User: The target is the ribosomal processing cysteine protease Prp from Spirochaetota.

Target sequence: MIRLSLRLRADGCLRGFSASGHAGTGPRGRDPLCAAVTVLLRTTARLLAAQPDLEVSGEAPAEGEMRLLLEPPPEKRKDWVRGVTATLVAGLADLDREFPGRLKLEVGEEGNGT

Starting minibinder: SKKLLDFIYDFLFGGDDDDLDNEELLKLLEELVKQLPPEEQEEYNMVVNILKKVAEKIKDDPAVRKGFADFIKPVMRAVFMMILDDDDADDDS

Modelled complex:
């Protein structure tokens, strides 16, 4: 089972995520679902970390484990960050829908007081 | 195929043209995935199908669409590199 916890800020920007259980087990013929999840998470982390005006921290403490935190982005970058966030969230949600019982996906919207 | 790969190489690594819209990017990614051996296509087909659904849902905001487009390009690059490795795997090095 793959466990995914995403936190979104009230403005729709990704705050961070915690993920576990998405590592393949064999040298080849990895589970396509695990591979798809890995692509989505790794792409998000690399893309955000490559932005010089964003403050990103992350770690992969063991195989099939990943955490990422994104500090609030500058106002001028928020629309772009929302686009990246929407891509990640929708992608993971569709995988969860198509493979019931394989993912435990939780998406929390932090600071949504307004 | 060879013409497609040459175009995609220039697009991804030339750093000169970013005028493709999201629908064109997704079509290129989908065509690129078809160049993989069938056993390697399955995980990327899932990613392509997800990205198509996302493209239908995202707002018509240039910055949001740009964030989506910038998400597609690294996926496309990863698939392209896998295709090159498959073509060069003559001695399993």
């Amino acid at each position: 089972m793959i466990r995914l916890s995403l936190r979104l800020r009230a403005d729709g920007c990704l705050r961070g995520f915690s993920a576990s259980g998405h590592a393949g087990t064999g040298p080849r013929g990895r589970d396509p679902l695990c591979a798809a999840v890995t692509v989505l998470l790794r792409t998000t982390a690399r893309l955000l970390a490559a932005q010089p005006d964003l403050e990103v921290s992350g770690e992969a403490p063991a195989e099939g484990e990943m955490r990422l935190l994104l500090e609030p982005p500058p106002e001028k970058r928020k629309d772009w960050v929302r686009g990246v966030t929407a891509t990640l969230v929708a992608g993971l949600a569709d995988l969860d829908r198509e493979f019931p019982g394989r993912l435990k996906l939780e998406v929390g919207e932090e600071g949504n007081g307004t | 195929s060879k013409k497609l790969l040459d175009f995609i190489y220039d697009f991804l690594f030339g750093g000169d043209d970013d005028d493709l819209d999201n629908e064109e990017l997704l079509k290129l990614l989908e065509e690129l995935v078809k160049q993989l051996p069938p056993e390697e296509q399955e995980e990327y087909n899932m990613v392509v199908n997800i990205l198509k659904k996302v493209a239908e849902k995202i707002k018509d905001d240039p910055a949001v669409r740009k964030g989506f487009a910038d998400f597609i390009k690294p996926v496309m690059r990863a698939v392209f590199m896998m295709i090159l490795d498959d073509d060069d795997a003559d001695d399993d090095s």

Model: All structures and binding effects discussed here are computer predictions, not measurements.

User: What happens when the binder's Asp70, in helix 4, is mutated to Thr?

Model: This is predicted to weaken binding greatly, so the starting design remains the current lead. Asp70 lies against the target's Trp80 and hydrogen bonds to it. With Thr, the binder cannot be placed reliably, so its new contacts are unknown. A shorter, uncharged side chain may be unable to keep that bond.

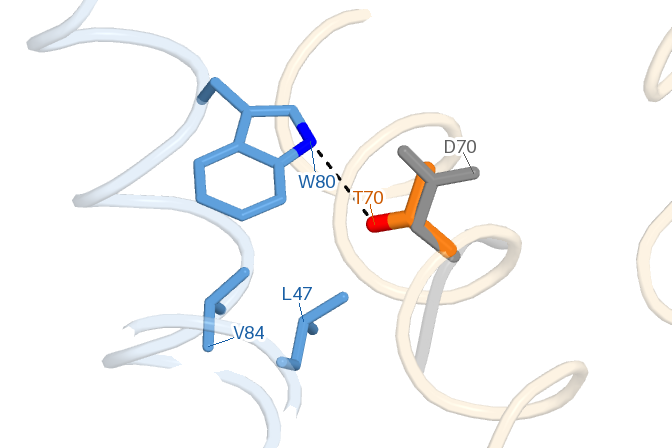
Asp70 to Thr, with the old side chain in gray, the new one in orange and the target's Leu47, Trp80 and Val84 in blue. Only one of the repeated predictions is pictured each time, with dashes for its possible hydrogen bonds; the text goes by what most predictions agree on, which may be fewer bonds.

User: What about Met46 to Ile, in helix 3?

Model: Predicted binding is improved, and this becomes the current lead. Ile touches the target's Pro32, Ala36 and Phe99, just as Met does, while the binder's Glu43 gains a salt bridge to the target's Arg30. The stiffer, branched side chain may settle more firmly on this nonpolar patch.

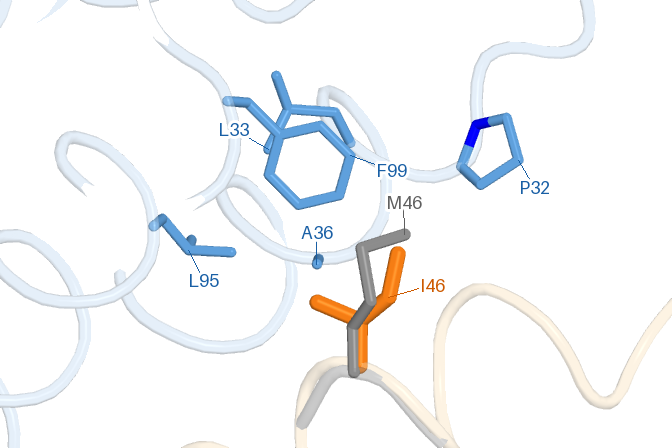
Met46 to Ile, beside the target's Pro32, Ala36 and Phe99.

User: How does Val54 to Glu fare together with Phe68 to Asp?

Model: The pair brings a large predicted loss and is dropped. In the lead, Val54 in helix 3 meets the target's Thr87 and Ala90, and Phe68 in helix 4 also meets Thr87. The variant has no dependable bound structure. Burying carboxylates against this uncharged surface is probably costly, though neither mutation can be blamed individually.

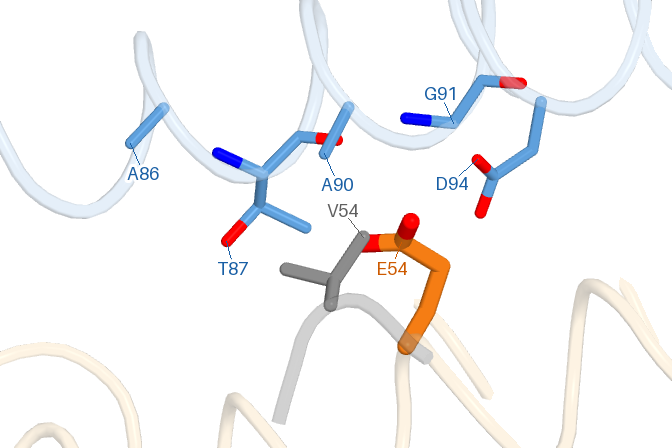
Val54 to Glu, near the target's Thr87 and Ala90.

User: And Phe71 to Leu, in helix 4?

Model: It is predicted to be damaging, so Phe stays. The ring rests among the target's Leu40, Thr43, Thr44, Leu47 and Thr87. With Leu, the binder's placement is uncertain. Leu is also hydrophobic, but perhaps lacks the size and flat shape to span this site.

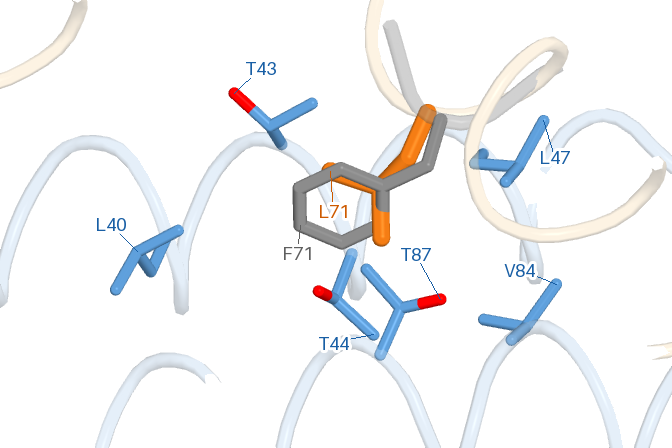
Phe71 to Leu, among the target's Leu40, Thr43, Thr44, Leu47 and Thr87.

User: What does Pro74 to Met do, further along that helix?

Model: It gives a large predicted gain and becomes the current lead. Pro touches only the target's Thr43, whereas Met also reaches Arg46 and Leu47. The binder's Val54 loses contact with the target's Thr87, but the longer side chain appears to more than compensate. Removing a proline may also steady the helix by restoring a backbone hydrogen bond.

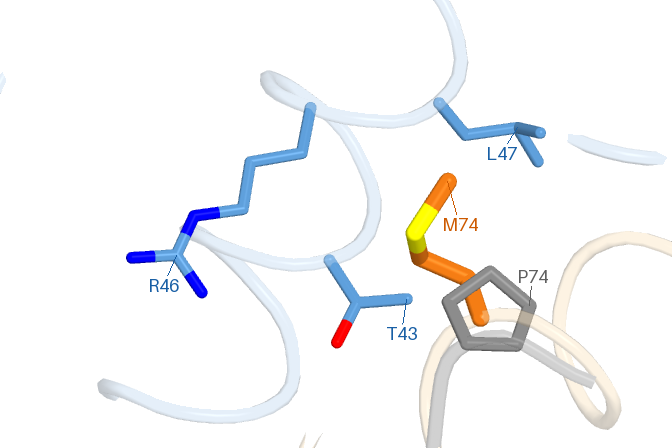
Pro74 to Met, beside the target's Thr43, Arg46 and Leu47.

User: The next step pairs Glu42 to His with Glu43 to Tyr, in helix 3. What is the result?

Model: Predicted binding is reduced, and both are discarded. His42 keeps the contact with the target's Pro32. Tyr43 keeps Ala35 and adds Pro32, but gives up the salt bridge to Arg30. The binder's Val54 regains the target's Thr87, while Ile46 slips off Ala36. Losing negative charge near Arg30, or crowding by the rings, could be responsible.

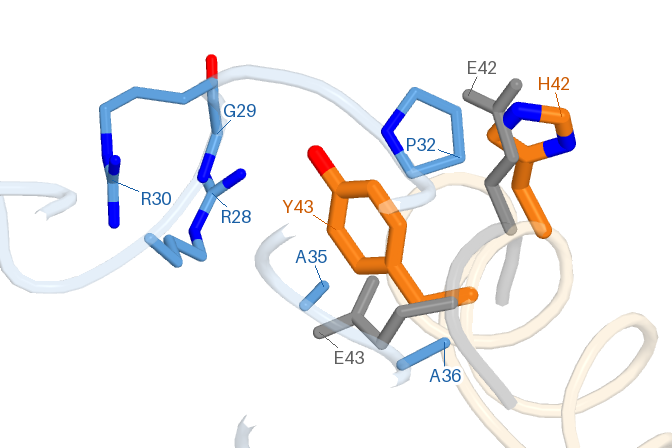
Glu42 to His and Glu43 to Tyr, near the target's Arg30, Pro32 and Ala35.

User: What about Phe71 to Ala?

Model: This is predicted to weaken binding, and Phe again stays. Ala only grazes the target's Leu47 and Thr87, and loses Leu40, Thr43 and Thr44. Together with the Leu result, this suggests the site needs a large side chain to fill it.

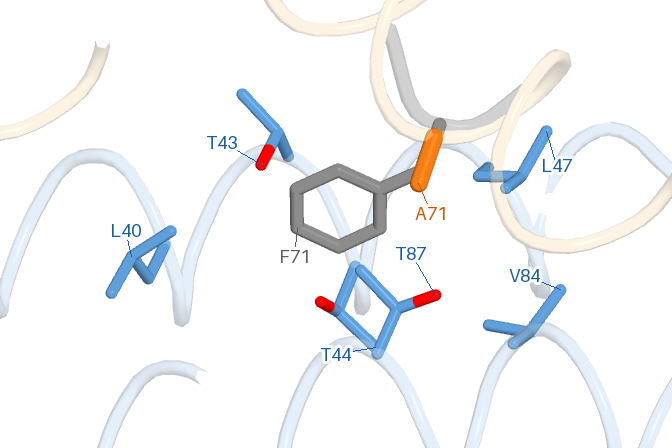
Phe71 to Ala, with the target's Leu40, Thr43, Thr44, Leu47 and Thr87.

User: And Ile58 to Met, in helix 3?

Model: Predicted binding is essentially unchanged, so the lead stands. Ile has no consistent contact with the target, while Met reaches its Ala86 and Thr87, and the binder's Val54 recovers Thr87. These added contacts bring no clear benefit, perhaps because confining a flexible side chain has its own cost.

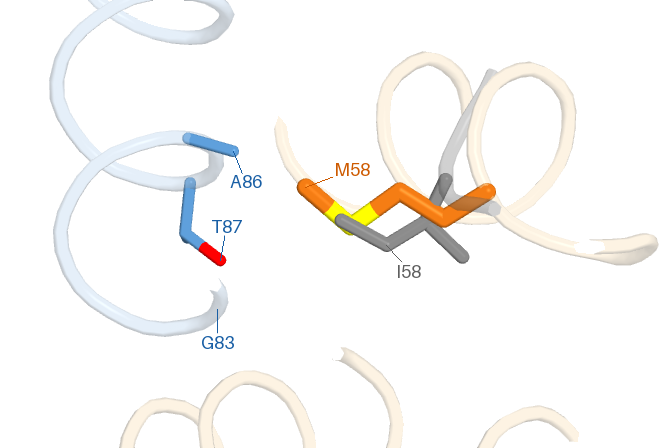
Ile58 to Met, near the target's Ala86 and Thr87.

User: What happens with Ile58 to Leu plus Val64 to Lys?

Model: Together they are predicted to strengthen binding, and both enter the current lead. Leu58 brushes the target's Ala86 and Thr87. In helix 4, Val64 touches only the target's Gly83, while Lys extends to Arg82 and Ala86 too, plausibly using the hydrocarbon part of its side chain. The binder's Val54 also returns to the target's Thr87. Neither mutation appears alone, so the credit belongs to the pair.

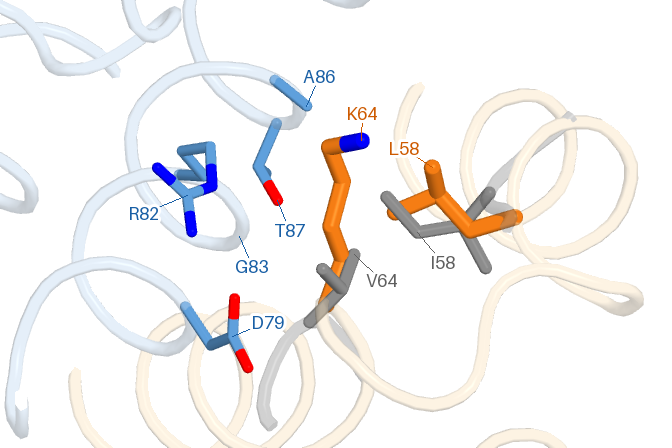
Val64 to Lys and Ile58 to Leu, with the target's Arg82, Gly83, Ala86 and Thr87.

User: How about Ala63 to Ser, in helix 4?

Model: It is predicted to be tolerated, but is not carried forward. Both small side chains sit against the target's Asp79, and the added hydroxyl makes no evident hydrogen bond to it.

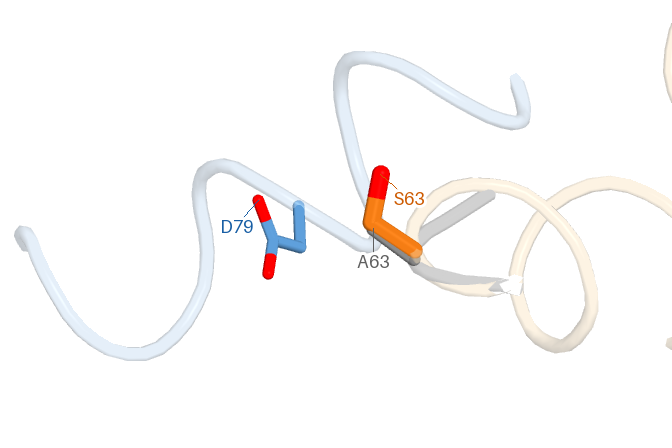
Ala63 to Ser, beside the target's Asp79.

User: What does Ile50 to Val do, in helix 3?

Model: It leaves predicted binding about the same, and Ile stays. Val keeps the target's Gly91 and Leu95 but no longer reaches Asp94, whose salt bridge passes from the binder's Lys57 to Lys53. The nonpolar contacts that seem to matter survive the trimming.

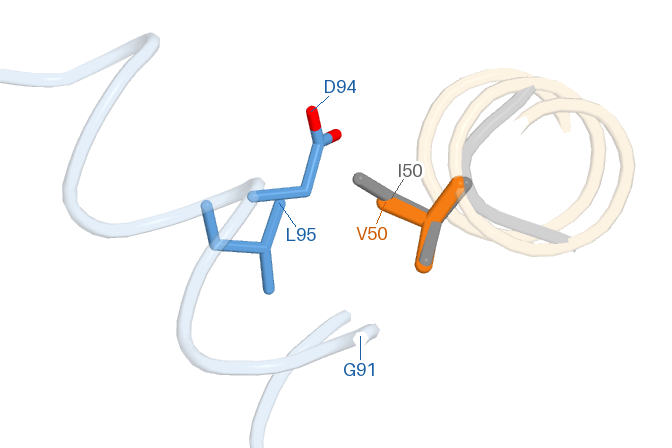
Ile50 to Val, against the target's Gly91, Asp94 and Leu95.

User: And Glu43 to Thr with Ala78 to Glu?

Model: The combination is predicted to be neutral, and neither is kept. In this lead, Glu43 lies against the target's Ala35 and Ala36 with no bridge to Arg30, and Thr does the same. In helix 4, Ala78 only skims the target's Arg46, whereas Glu forms salt bridges with Arg42 and Arg46. Such pairs may earn little when water competes for the charges, or the two mutations may offset each other.

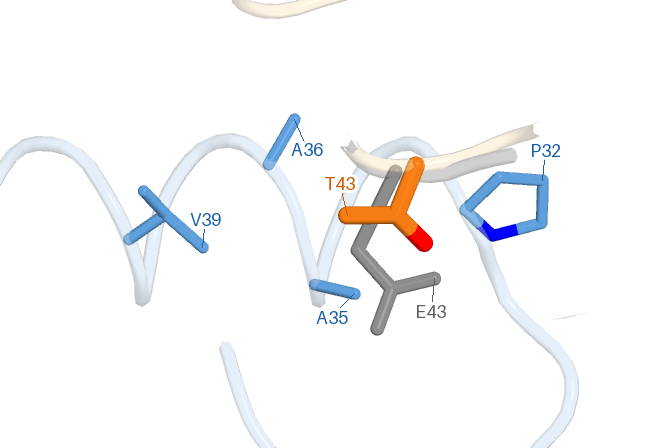
Glu43 to Thr, near the target's Ala35 and Ala36.

User: What comes of Ile46 to Phe with Phe68 to Val?

Model: Predicted binding is sharply reduced, so the lead is retained. Phe46 keeps the target's Pro32 but trades Ala36 for Phe99, and Val68 has only a faint contact with Thr87, where Phe sits firmly. The binder's Glu42 and Lys64 also lose the target's Pro32 and Arg82, respectively. Too much bulk at 46, too little at 68, or both could be unseating the binder.

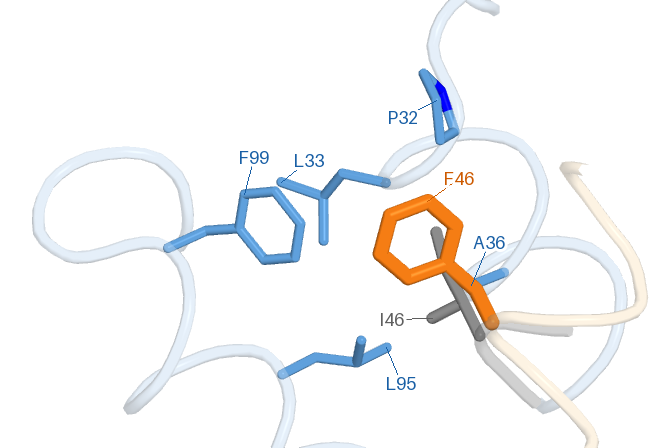
Ile46 to Phe, among the target's Pro32, Ala36 and Phe99.

User: What about Phe68 to Met?

Model: This is predicted to be tolerated, with no advantage to carry forward. Met keeps the contact with the target's Thr87, and the binder's Leu58 settles closer to the target's Ala86. An aromatic ring seems unnecessary here if the side chain is long and nonpolar.

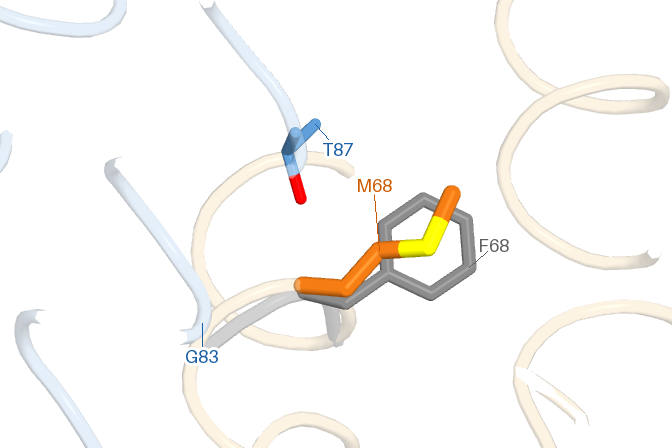
Phe68 to Met, near the target's Gly83 and Thr87.

User: And Tyr44 to Phe, in helix 3?

Model: There is no appreciable predicted gain or loss, and Tyr stays. Either ring rests on the target's Val39, suggesting that the hydroxyl contributes little.

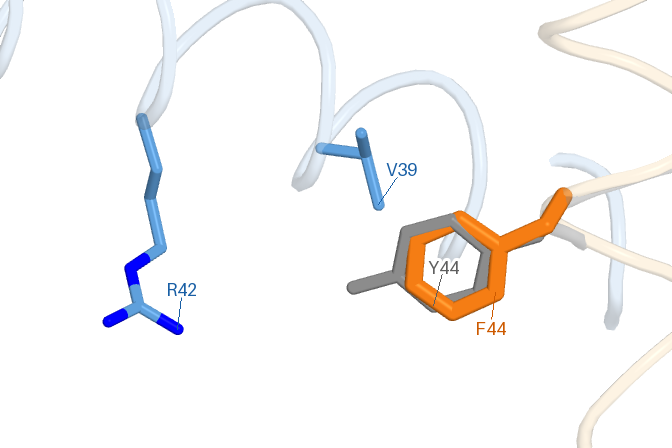
Tyr44 to Phe, beside the target's Val39 and Arg42.

User: How does Phe68 to Tyr fare?

Model: Predicted binding is about level with the lead, which keeps Phe. Tyr covers the target's Thr87 as Phe does. The position appears to accept several bulky, uncharged side chains.

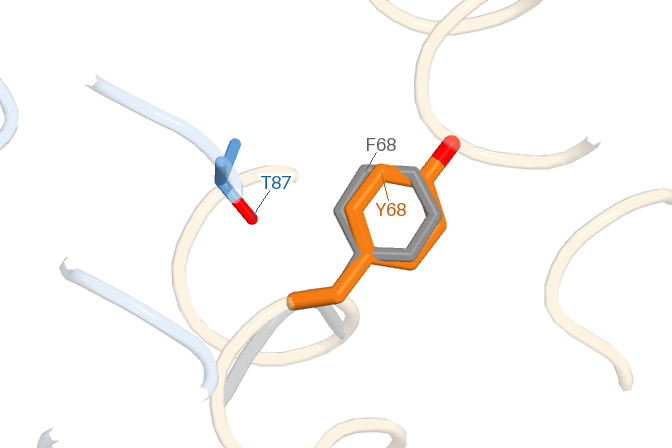
Phe68 to Tyr, against the target's Thr87.

User: What does Glu43 to Gln do?

Model: It has little effect on predicted binding and is not adopted. Gln holds the target's Ala35 but loses Ala36. The charge at binder position 43 therefore seems dispensable in this lead, at least while Glu42 remains.

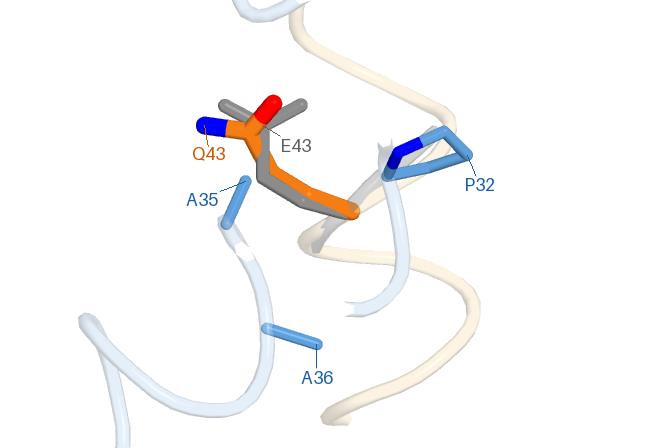
Glu43 to Gln, near the target's Pro32, Ala35 and Ala36.

User: And Lys53 to Gln, in helix 3?

Model: Predicted binding is effectively unchanged, so Lys stays. Its salt bridge to the target's Glu98 gives way to hydrogen bonds with Arg97 and Glu98 and a contact with Asp94. The binder's Asn49 also gains a hydrogen bond to the target's Glu98. These neutral polar interactions seem to substitute for the charge pair.

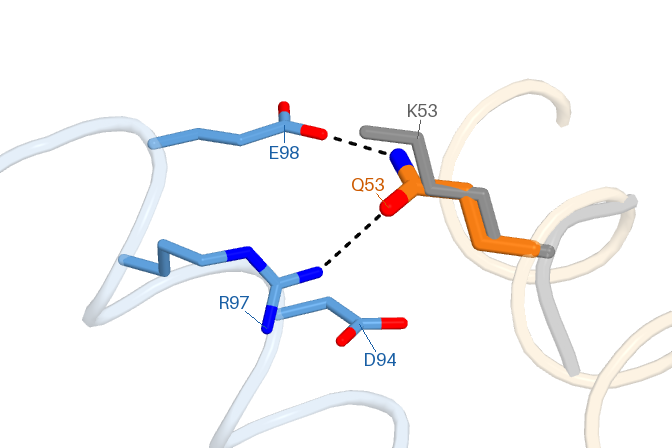
Lys53 to Gln, with the target's Asp94, Arg97 and Glu98.

User: Which design is best overall?

Model: It is the lead carrying Met46 to Ile, Ile58 to Leu, Val64 to Lys and Pro74 to Met. Its predicted binding is greatly improved over the start, and its interface is modelled with confidence.

Final sequence: SKKLLDFIYDFLFGGDDDDLDNEELLKLLEELVKQLPPEEQEEYNIVVNILKKVAEKLKDDPAKRKGFADFIKMVMRAVFMMILDDDDADDDS

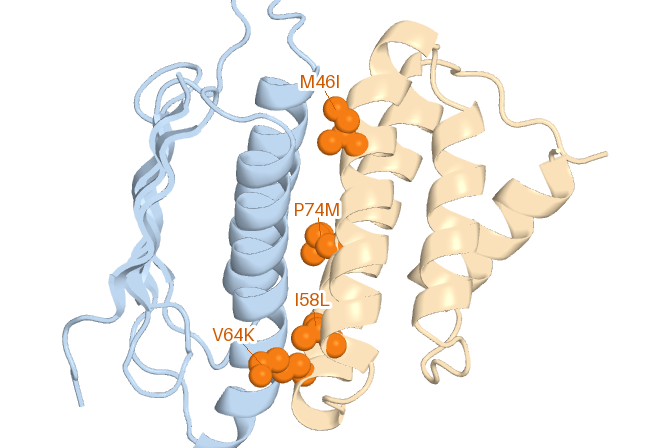
The final complex, with the target in pale blue, the binder in pale orange and side chains that differ from the start as orange spheres.

User: What does this target want from a binder?

Model: The predictions favor well-fitted nonpolar side chains along binder helices 3 and 4. In helix 4, they favor a large ring at 71, filling the site around the target's Leu40, Thr43 and Leu47, and a long Met at 74, reaching its Arg46 and Leu47. Asp70 supplies a hydrogen bond to the target's Trp80, while Phe, Met or Tyr at 68 can cover its Thr87.

In helix 3, the predictions favor Ile at 46 against the target's Pro32 and Ala36. Ile or Val at 50 suits its Gly91 and Leu95, and Val54 meets its Thr87 and Ala90. Leu58 and Lys64 are favored as a pair, near the target's Ala86. The binder's polar positions 43 and 53 are more forgiving, and extra salt bridges do not guarantee a predicted gain.

The predictions argue against shrinking Phe71, swapping Asp70 for Thr or restoring Pro74. They also disfavor three combinations whose members remain unseparated: acids at 54 and 68, His42 with Tyr43, and Phe46 with Val68.